# Shaping a minibinder for a GIY-YIG nuclease family protein

The target was a bacterial protein of the GIY-YIG nuclease family, or possibly one domain of it. Its binding site comprised one face of a helix near the C-terminus, the preceding loop, and a short stretch near the N-terminus.

Target sequence: MSLILSGYIFNGPTSLVDYKHTDADGLFAIFYLKYPEKKVADYGVLYIGDTKEIEENPEFPKTHKKYQCWIEKGGHEENLYIGFCPTPGLMPKKKELIKRHLIYKYNPMCNK

Starting minibinder, 82 residues: NYYKERVLELSKNQTPEARDEAVDLIIKLIVEIAVDGEHDKKEVEDLKEFLKSIPDEELKNDIEHLIKLLEEFIEEMEAANQ

Co-folded model of the target and the binder:
């Protein structure tokens, strides 16, 4: 299953508590279920980041600087999900522009 | 150029899918401008003039934001060379 953000495909979402490390170069997004008790797949976007942030934090997700914001805005850890948009071989400036544009379009609560 | 012609064609559709494709093309163009570095200020002014011909107002807003990002990247690169 995938979520599409402005034409960019994010693989998942998968539960953040079940996160398994990958070495894929790309972007990641943190999601939450807006209505978890209704069991409707209606996701909000909490954060958009570069997978280098995961490489810098080997105990990701708990060591990520925005982890507490994700918990606070998503409710609890079990309501957090992660998706990946692979960008193998993409120029770093193009990846940064894509990331900044997605942040502009979705205004995630934890990208301050 | 090819990117601008394609973006103009897509902008006439005024659909979310066409806007997404047009944005990706503009990002590719902006990366080329930023990497080359030569005549980047002229390329920025050319993009601003091109923007006036886009009929899709939502796409214009997206392109304006991307132009602003390019200007910020140019300023950062100029500061780094000093």
């Amino acid at each position: 299953m995938s979520l599409i953000l402005s034409g960019y495909i994010f693989n998942g979402p998968t539960s953040l508590v079940d996160y398994k490390h990958t070495d894929a170069d790309g972007l990641f997004a943190i999601f939450y279920l807006k209505y978890p008790e209704k069991k409707v797949a209606d996701y909000g976007v909490l954060y958009i980041g570069d997978t280098k942030e995961i490489e810098e934090n080997p105990e990701f997700p708990k060591t990520h600087k925005k982890y507490q914001c994700w918990i606070e805005k998503g409710g609890h850890e079990e309501n957090l999900y992660i998706g990946f948009c692979p960008t193998p071989g993409l120029m770093p400036k193009k990846k940064e522009l894509i990331k900044r544009h997605l942040i502009y379009k979705y205004n995630p609560m934890c990208n301050k | 150029n090819y990117y601008k012609e394609r973006v103009l064609e897509l902008s006439k559709n005024q659909t979310p899918e066409a806007r997404d494709e047009a944005v990706d093309l503009i990002i590719k163009l902006i990366v080329e401008i930023a990497v080359d570095g030569e005549h980047d200020k002229k390329e920025v002014e050319d993009l601003k003039e091109f923007l006036k011909s886009i009929p899709d107002e939502e796409l214009k807003n997206d392109i304006e934001h991307l132009i602003k990002l390019l200007e910020e990247f140019i300023e950062e690169m100029e500061a780094a060379n000093q």

The binder met this site with its second and fourth helices. Each new design made one substitution in the best design so far, initially the starting sequence, and was compared with it. All structures and binding outcomes here were computed, not measured.

## Helix 4 and the target's Arg100 to Lys105

The first design carried N61I. The binder's Asn61, on helix 4, had only grazed the target's Tyr104. For this variant, binding was expected to be weaker than that of the starting design. The complex could not be modelled reliably, so the isoleucine's contacts were unknown; the loss of a small polar side chain may have been responsible.

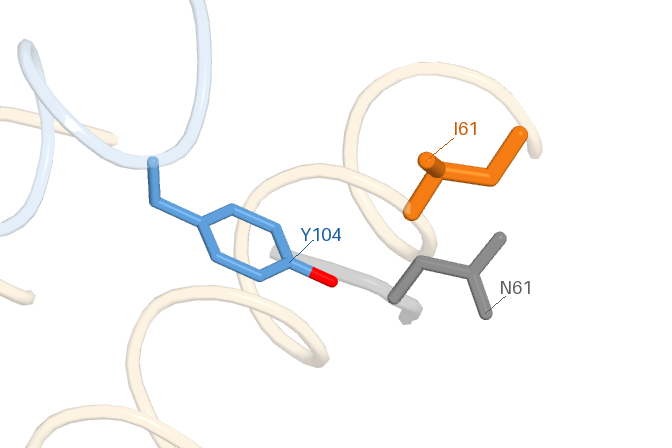
N61I beside the target's Tyr104, with the old side chain in gray, the new one in orange and the target's residues in blue. Here and below, any dashes link polar atoms that lie close in one sampled model; only those that persist from model to model count as bonds in the text.

N61W put tryptophan in place of the same asparagine near the target's Tyr104. This variant was predicted to bind far more weakly than the starting design. No dependable arrangement of the two proteins emerged, perhaps because the indole ring needed more room than the position offered.

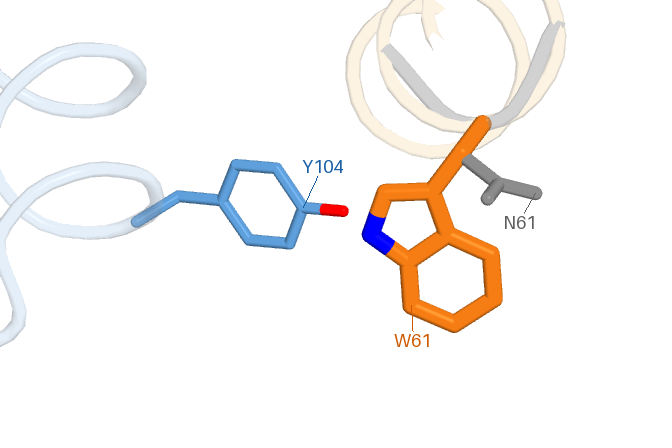
N61W laid onto the earlier design's pose, with the target's Tyr104.

N61Y exchanged that asparagine for tyrosine, an aromatic residue with a polar tip. In the prediction, it made the binder stick far less tightly, and the binding geometry was again uncertain. All three replacements were bulkier and more hydrophobic than asparagine, suggesting a preference for a small polar residue that the slight original contact did not explain.

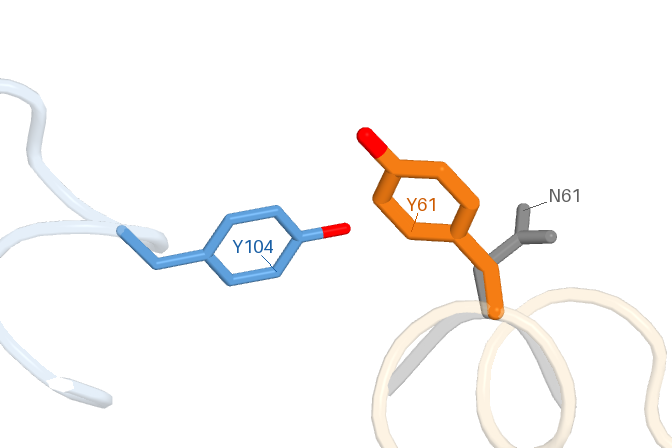
N61Y laid onto the earlier design's pose, with the target's Tyr104.

E72R reversed a charge farther along helix 4, where Glu72 had formed a salt bridge with the target's Arg100. After this substitution, the predicted affinity was far lower. No trustworthy complex was obtained, but the likely cause was that an attracting pair had become two repelling arginines.

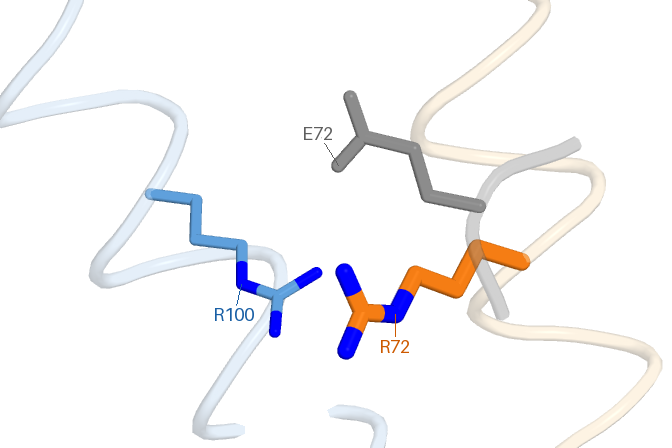
E72R and the target's Arg100.

D62W replaced the binder's Asp62, which had rested against the target's His101 and formed a salt bridge with its Lys105. Binding was expected to be much weaker than that of the starting design. The binder could not be placed with confidence. Tryptophan removed the charge and added bulk, and either change could have mattered.

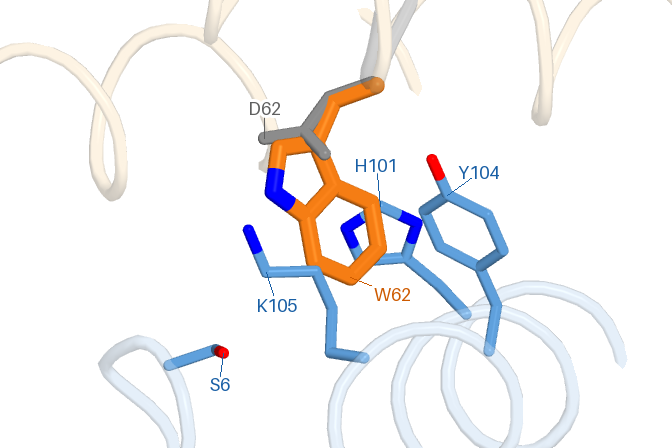
D62W laid onto the earlier design's pose, with the target's Ser6, His101, Tyr104 and Lys105.

## Helix 2 and the target's Met91 to His101

V23I added one carbon to Val23, which lay on the binder's helix 2 against the target's His101. The variant was predicted to bind far more weakly than the starting design, and it yielded no reliable complex. So large a response to a conservative substitution suggested that valine already filled the available space.

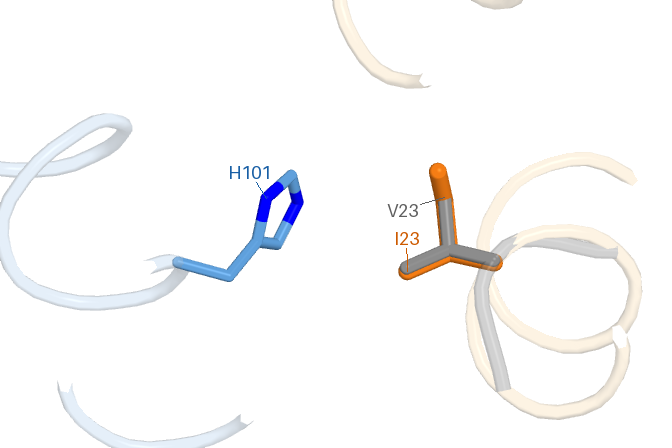
V23I laid onto the earlier design's pose, with the target's His101.

K28D reversed the charge of the binder's Lys28, which had sat close to the target's Lys94. Put simply, it was predicted to make the binder stick far more tightly, and this became the best design so far. Asp28 formed a salt bridge with Lys94. The binder's Asp24 now paired with that lysine too, and its Asp62 settled against the target's Lys105. The gain probably arose because one substitution both removed a repulsion and supplied an attraction.

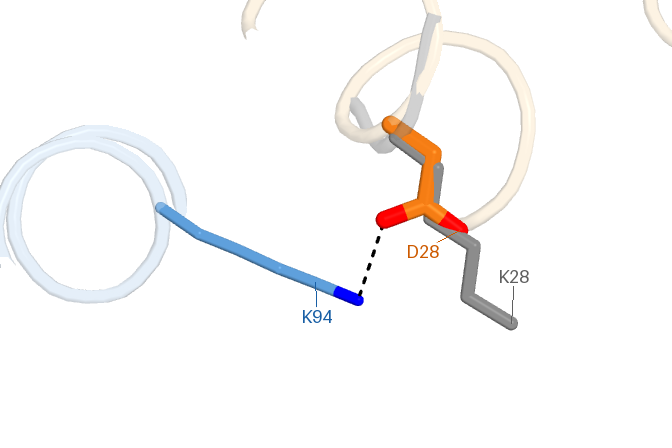
K28D and the target's Lys94.

With K28D carried forward, V35E altered a helix 2 valine that only brushed the target's Met91. The predicted affinity afterwards was about the same, and valine was retained. Glutamate made fuller contact with the methionine but formed no salt bridge, which may explain why it added little.

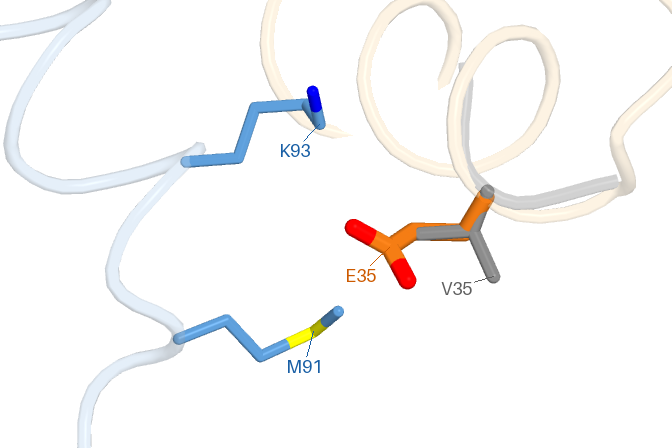
V35E with the target's Met91 and Lys93.

## The flanks of the site and the N-terminal loop

H65R changed the binder's His65, on helix 4, which had leaned against the target's Tyr104. For this variant, binding was expected to be far weaker than that of the best design so far. Its contacts could not be assigned reliably. Arginine may have given up useful ring packing while bringing positive charge toward an already basic helix.

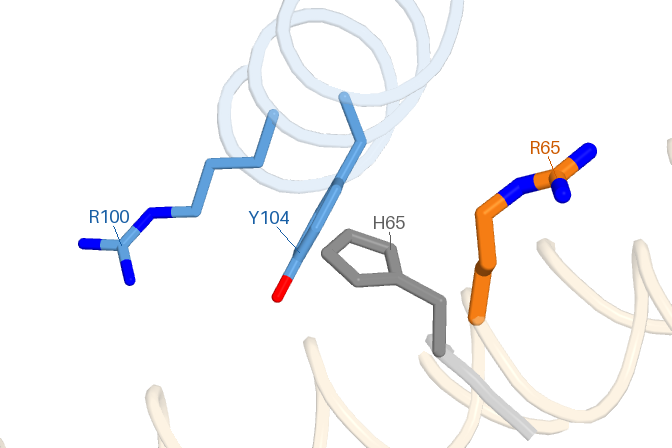
H65R with the target's Arg100 and Tyr104.

D20H replaced Asp20 of helix 2, which had touched the target's Ser6 and Gly7 and hydrogen-bonded to the Gly7 backbone. The variant was predicted to bind about as tightly as the best design so far and was not kept. Histidine bonded instead to the Ser6 backbone and lay against the target's Gly7 and Tyr8, apparently an even exchange.

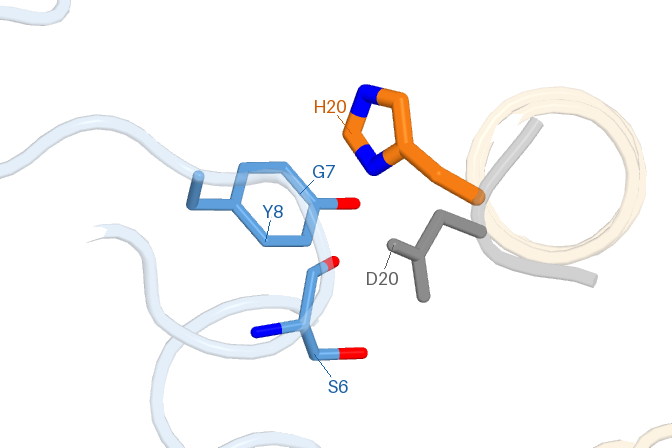
D20H with the target's Ser6, Gly7 and Tyr8.

L69F enlarged a helix 4 leucine that had nestled against the target's Leu97 and Arg100. As modelled, the binder stuck much as before, so leucine stayed. Phenylalanine met the same residues, suggesting that either hydrophobic side chain covered this patch adequately.

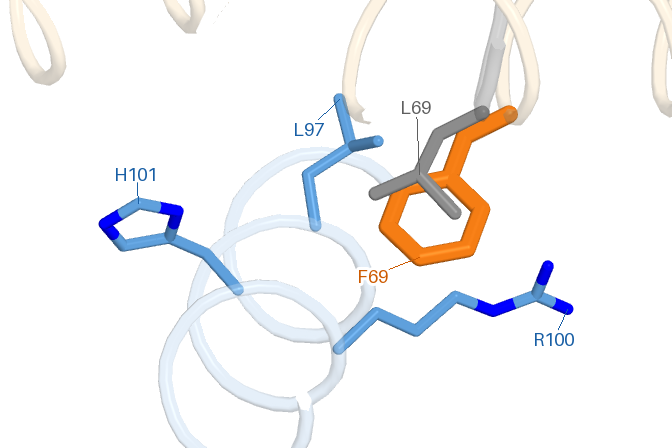
L69F with the target's Leu97, Arg100 and His101.

F73M put a flexible chain in place of Phe73, a helix 4 ring resting on the target's Lys93. The computed affinity was essentially unchanged, and the substitution was set aside. Methionine kept that contact and also reached the target's Leu97, so extra nonpolar contact here seemed to count for little.

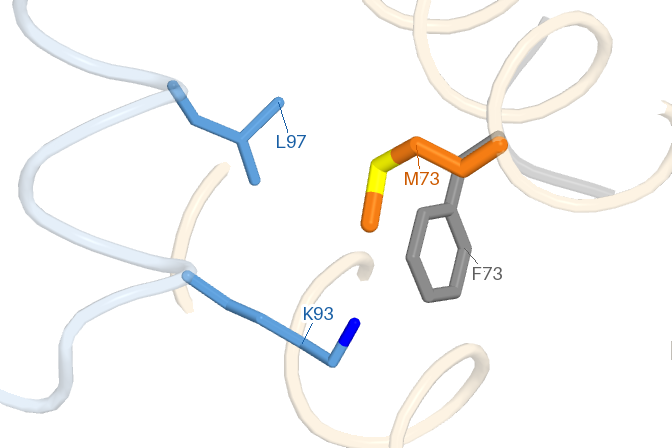
F73M with the target's Lys93 and Leu97.

D20I placed a nonpolar residue where the binder's Asp20 had hydrogen-bonded to the target's Gly7. Binding was expected to be on par with the best design so far, which remained unchanged. Isoleucine touched the target's Ser6 and Gly7 without that bond, and the binder's Ile27 lost contact with the target's Ile98. Together with D20H, this suggested that position 20 required neither a negative charge nor a hydrogen bond.

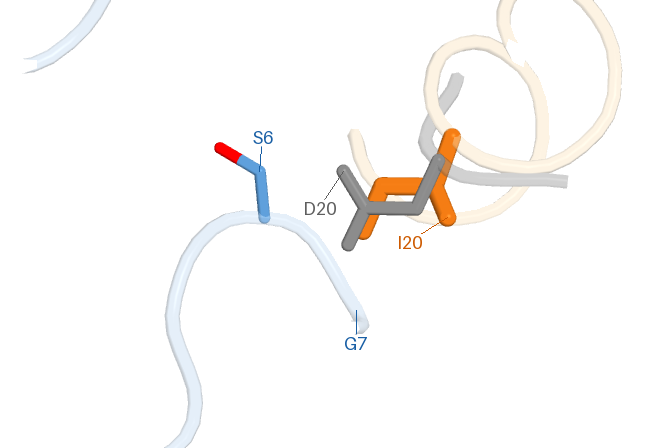
D20I with the target's Ser6 and Gly7.

## The target's helical face and neighbouring Tyr8

I27W altered the middle of the helix 2 contact surface, where Ile27 had fitted among the target's Lys94, Leu97 and Ile98. The variant was predicted to bind far more weakly than the best design so far. No credible bound structure emerged; the broad, rigid indole was probably too large for this space.

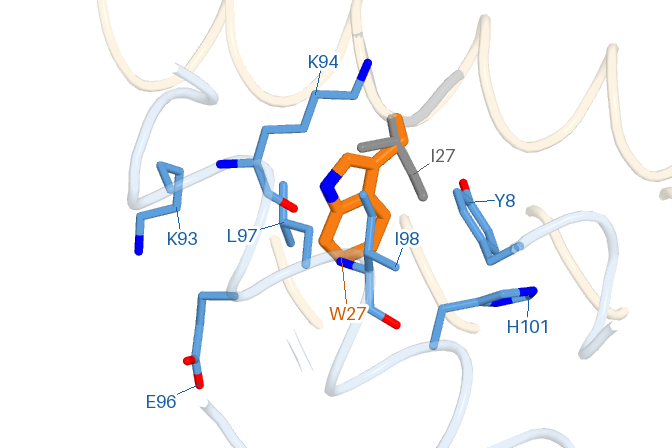
I27W laid onto the earlier design's pose, with target residues including Lys94, Leu97 and Ile98.

D24E lengthened the binder's Asp24, which had a hydrogen bond to the target's Tyr8 and a salt bridge to its Lys94. The binder was predicted to stick about as tightly as before, and aspartate was retained. Glutamate lost both interactions and merely skimmed Tyr8, while the binder's Phe73 lost contact with the target's Lys93. The contacts did not explain why these losses cost so little.

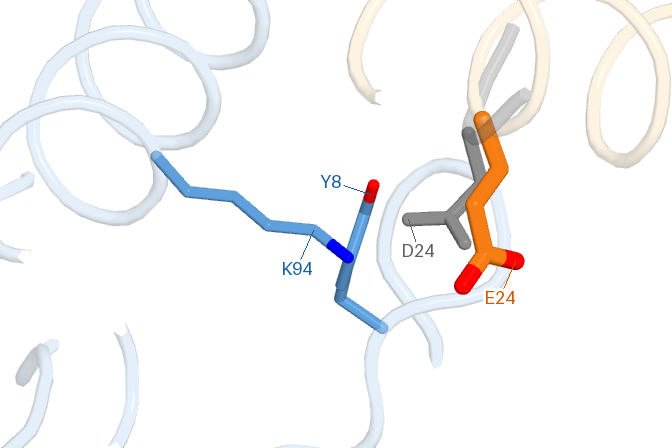
D24E with the target's Tyr8 and Lys94.

H65Y substituted tyrosine for the binder's histidine beside the target's Tyr104. Afterwards the predicted affinity was about the same, so histidine stayed. The new ring also lay against Tyr104. Set beside H65R, this suggested that the position suited an aromatic ring better than a long, positively charged chain.

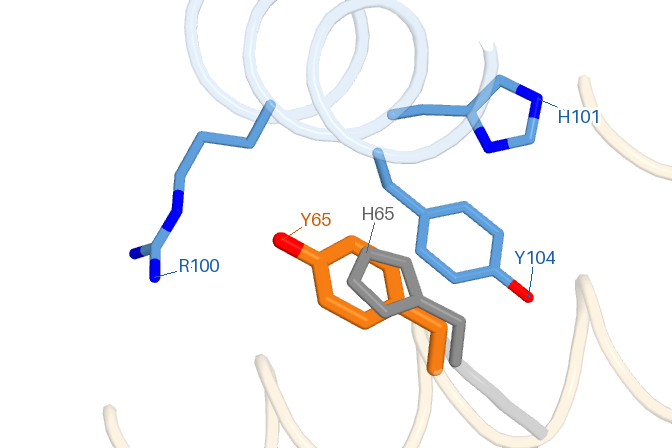
H65Y with the target's Arg100, His101 and Tyr104.

F73V shrank the binder's Phe73, the ring against the target's Lys93. Binding was expected to roughly match the best design so far, and the variant was not adopted. Valine still touched Lys93, and the binder's Glu76 gained a salt bridge with the target's Arg100. The ring thus appeared dispensable.

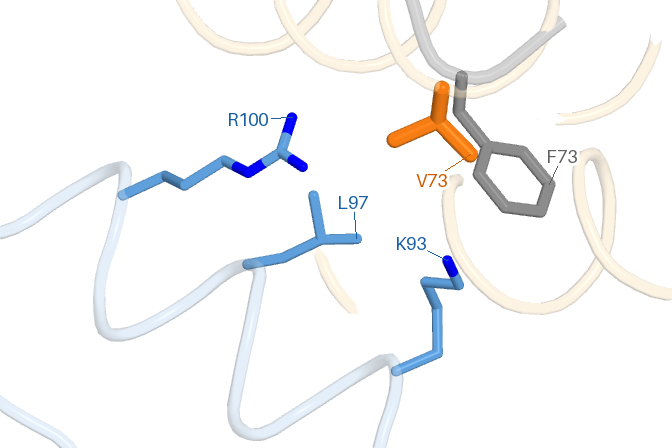
F73V with the target's Lys93, Leu97 and Arg100.

F73D replaced the same phenylalanine, next to the target's Lys93, with a short acid. This variant was predicted to bind more tightly than the best design so far and took its place. Asp73 formed salt bridges with the target's Lys93 and Arg100, which apparently outweighed repulsion from the target's nearby Glu96. Since methionine and valine had made little difference, charge was a likelier explanation than size.

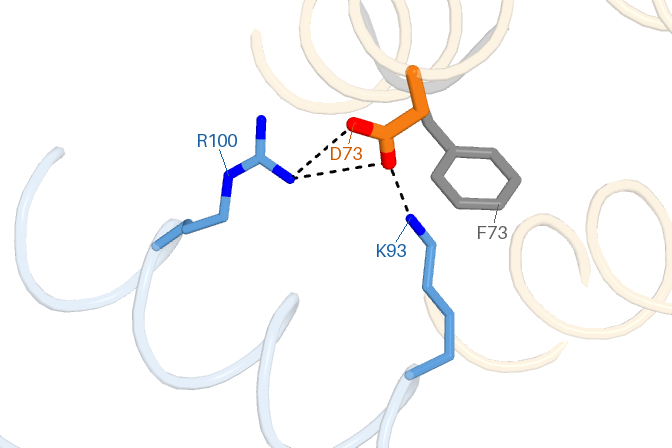
F73D with the target's Lys93 and Arg100.

In the K28D+F73D background, I27M exchanged the binder's isoleucine among the target's Lys94, Leu97 and Ile98 for an unbranched chain. The modelled binder stuck about as tightly as before, and isoleucine was kept. Methionine preserved those contacts and also reached the target's His101, presumably bending to fit where tryptophan could not.

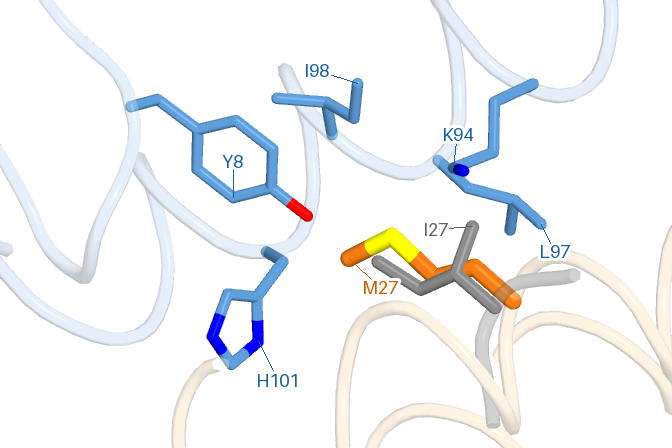
I27M with the target's Tyr8, Lys94, Leu97, Ile98 and His101.

## The interface as a whole

The best design overall was K28D+F73D. It was predicted to bind far more tightly than the starting design, and its interface was modelled with confidence.

Final sequence: NYYKERVLELSKNQTPEARDEAVDLIIDLIVEIAVDGEHDKKEVEDLKEFLKSIPDEELKNDIEHLIKLLEEDIEEMEAANQ

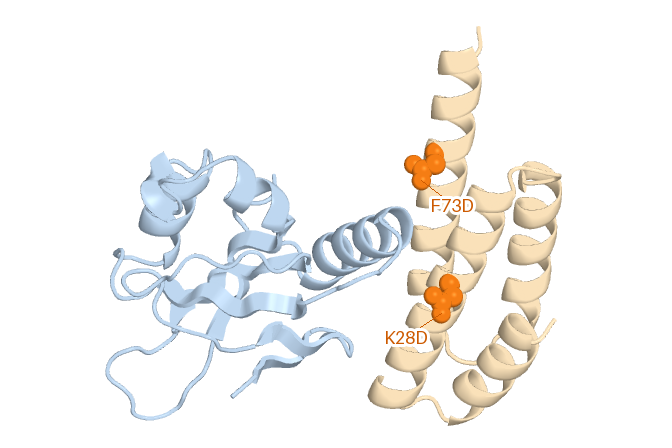
The whole final complex, with the target in pale blue, the binder in pale orange and the side chains changed by K28D+F73D as orange spheres.

The predictions favored a binder that surrounded a closely fitted hydrophobic centre with acidic side chains. The binder's Asp28 and Asp24 paired with the target's Lys94, its Glu58 and Asp62 with the target's Lys105, and its Glu72 and Asp73 with the target's Arg100. Asp73 also reached the target's Lys93.

At the centre, they favored valine at binder position 23, against the target's His101, and isoleucine or methionine at 27, against its Leu97 and Ile98. Leucine or phenylalanine served at 69, while the binder's Ile30 and Val31 added packing but were never varied. Beside the target's Tyr104, the preference was for asparagine at 61 and a histidine or tyrosine ring at 65. Positions 20 and 35 tolerated both charged and nonpolar residues.

The features to avoid, according to the predictions, were positive charge at binder positions 28, 65 and 72, facing the target's basic helix, and too much bulk at 23, 27, 61 and 62. At position 23, even one extra carbon was strongly disfavored.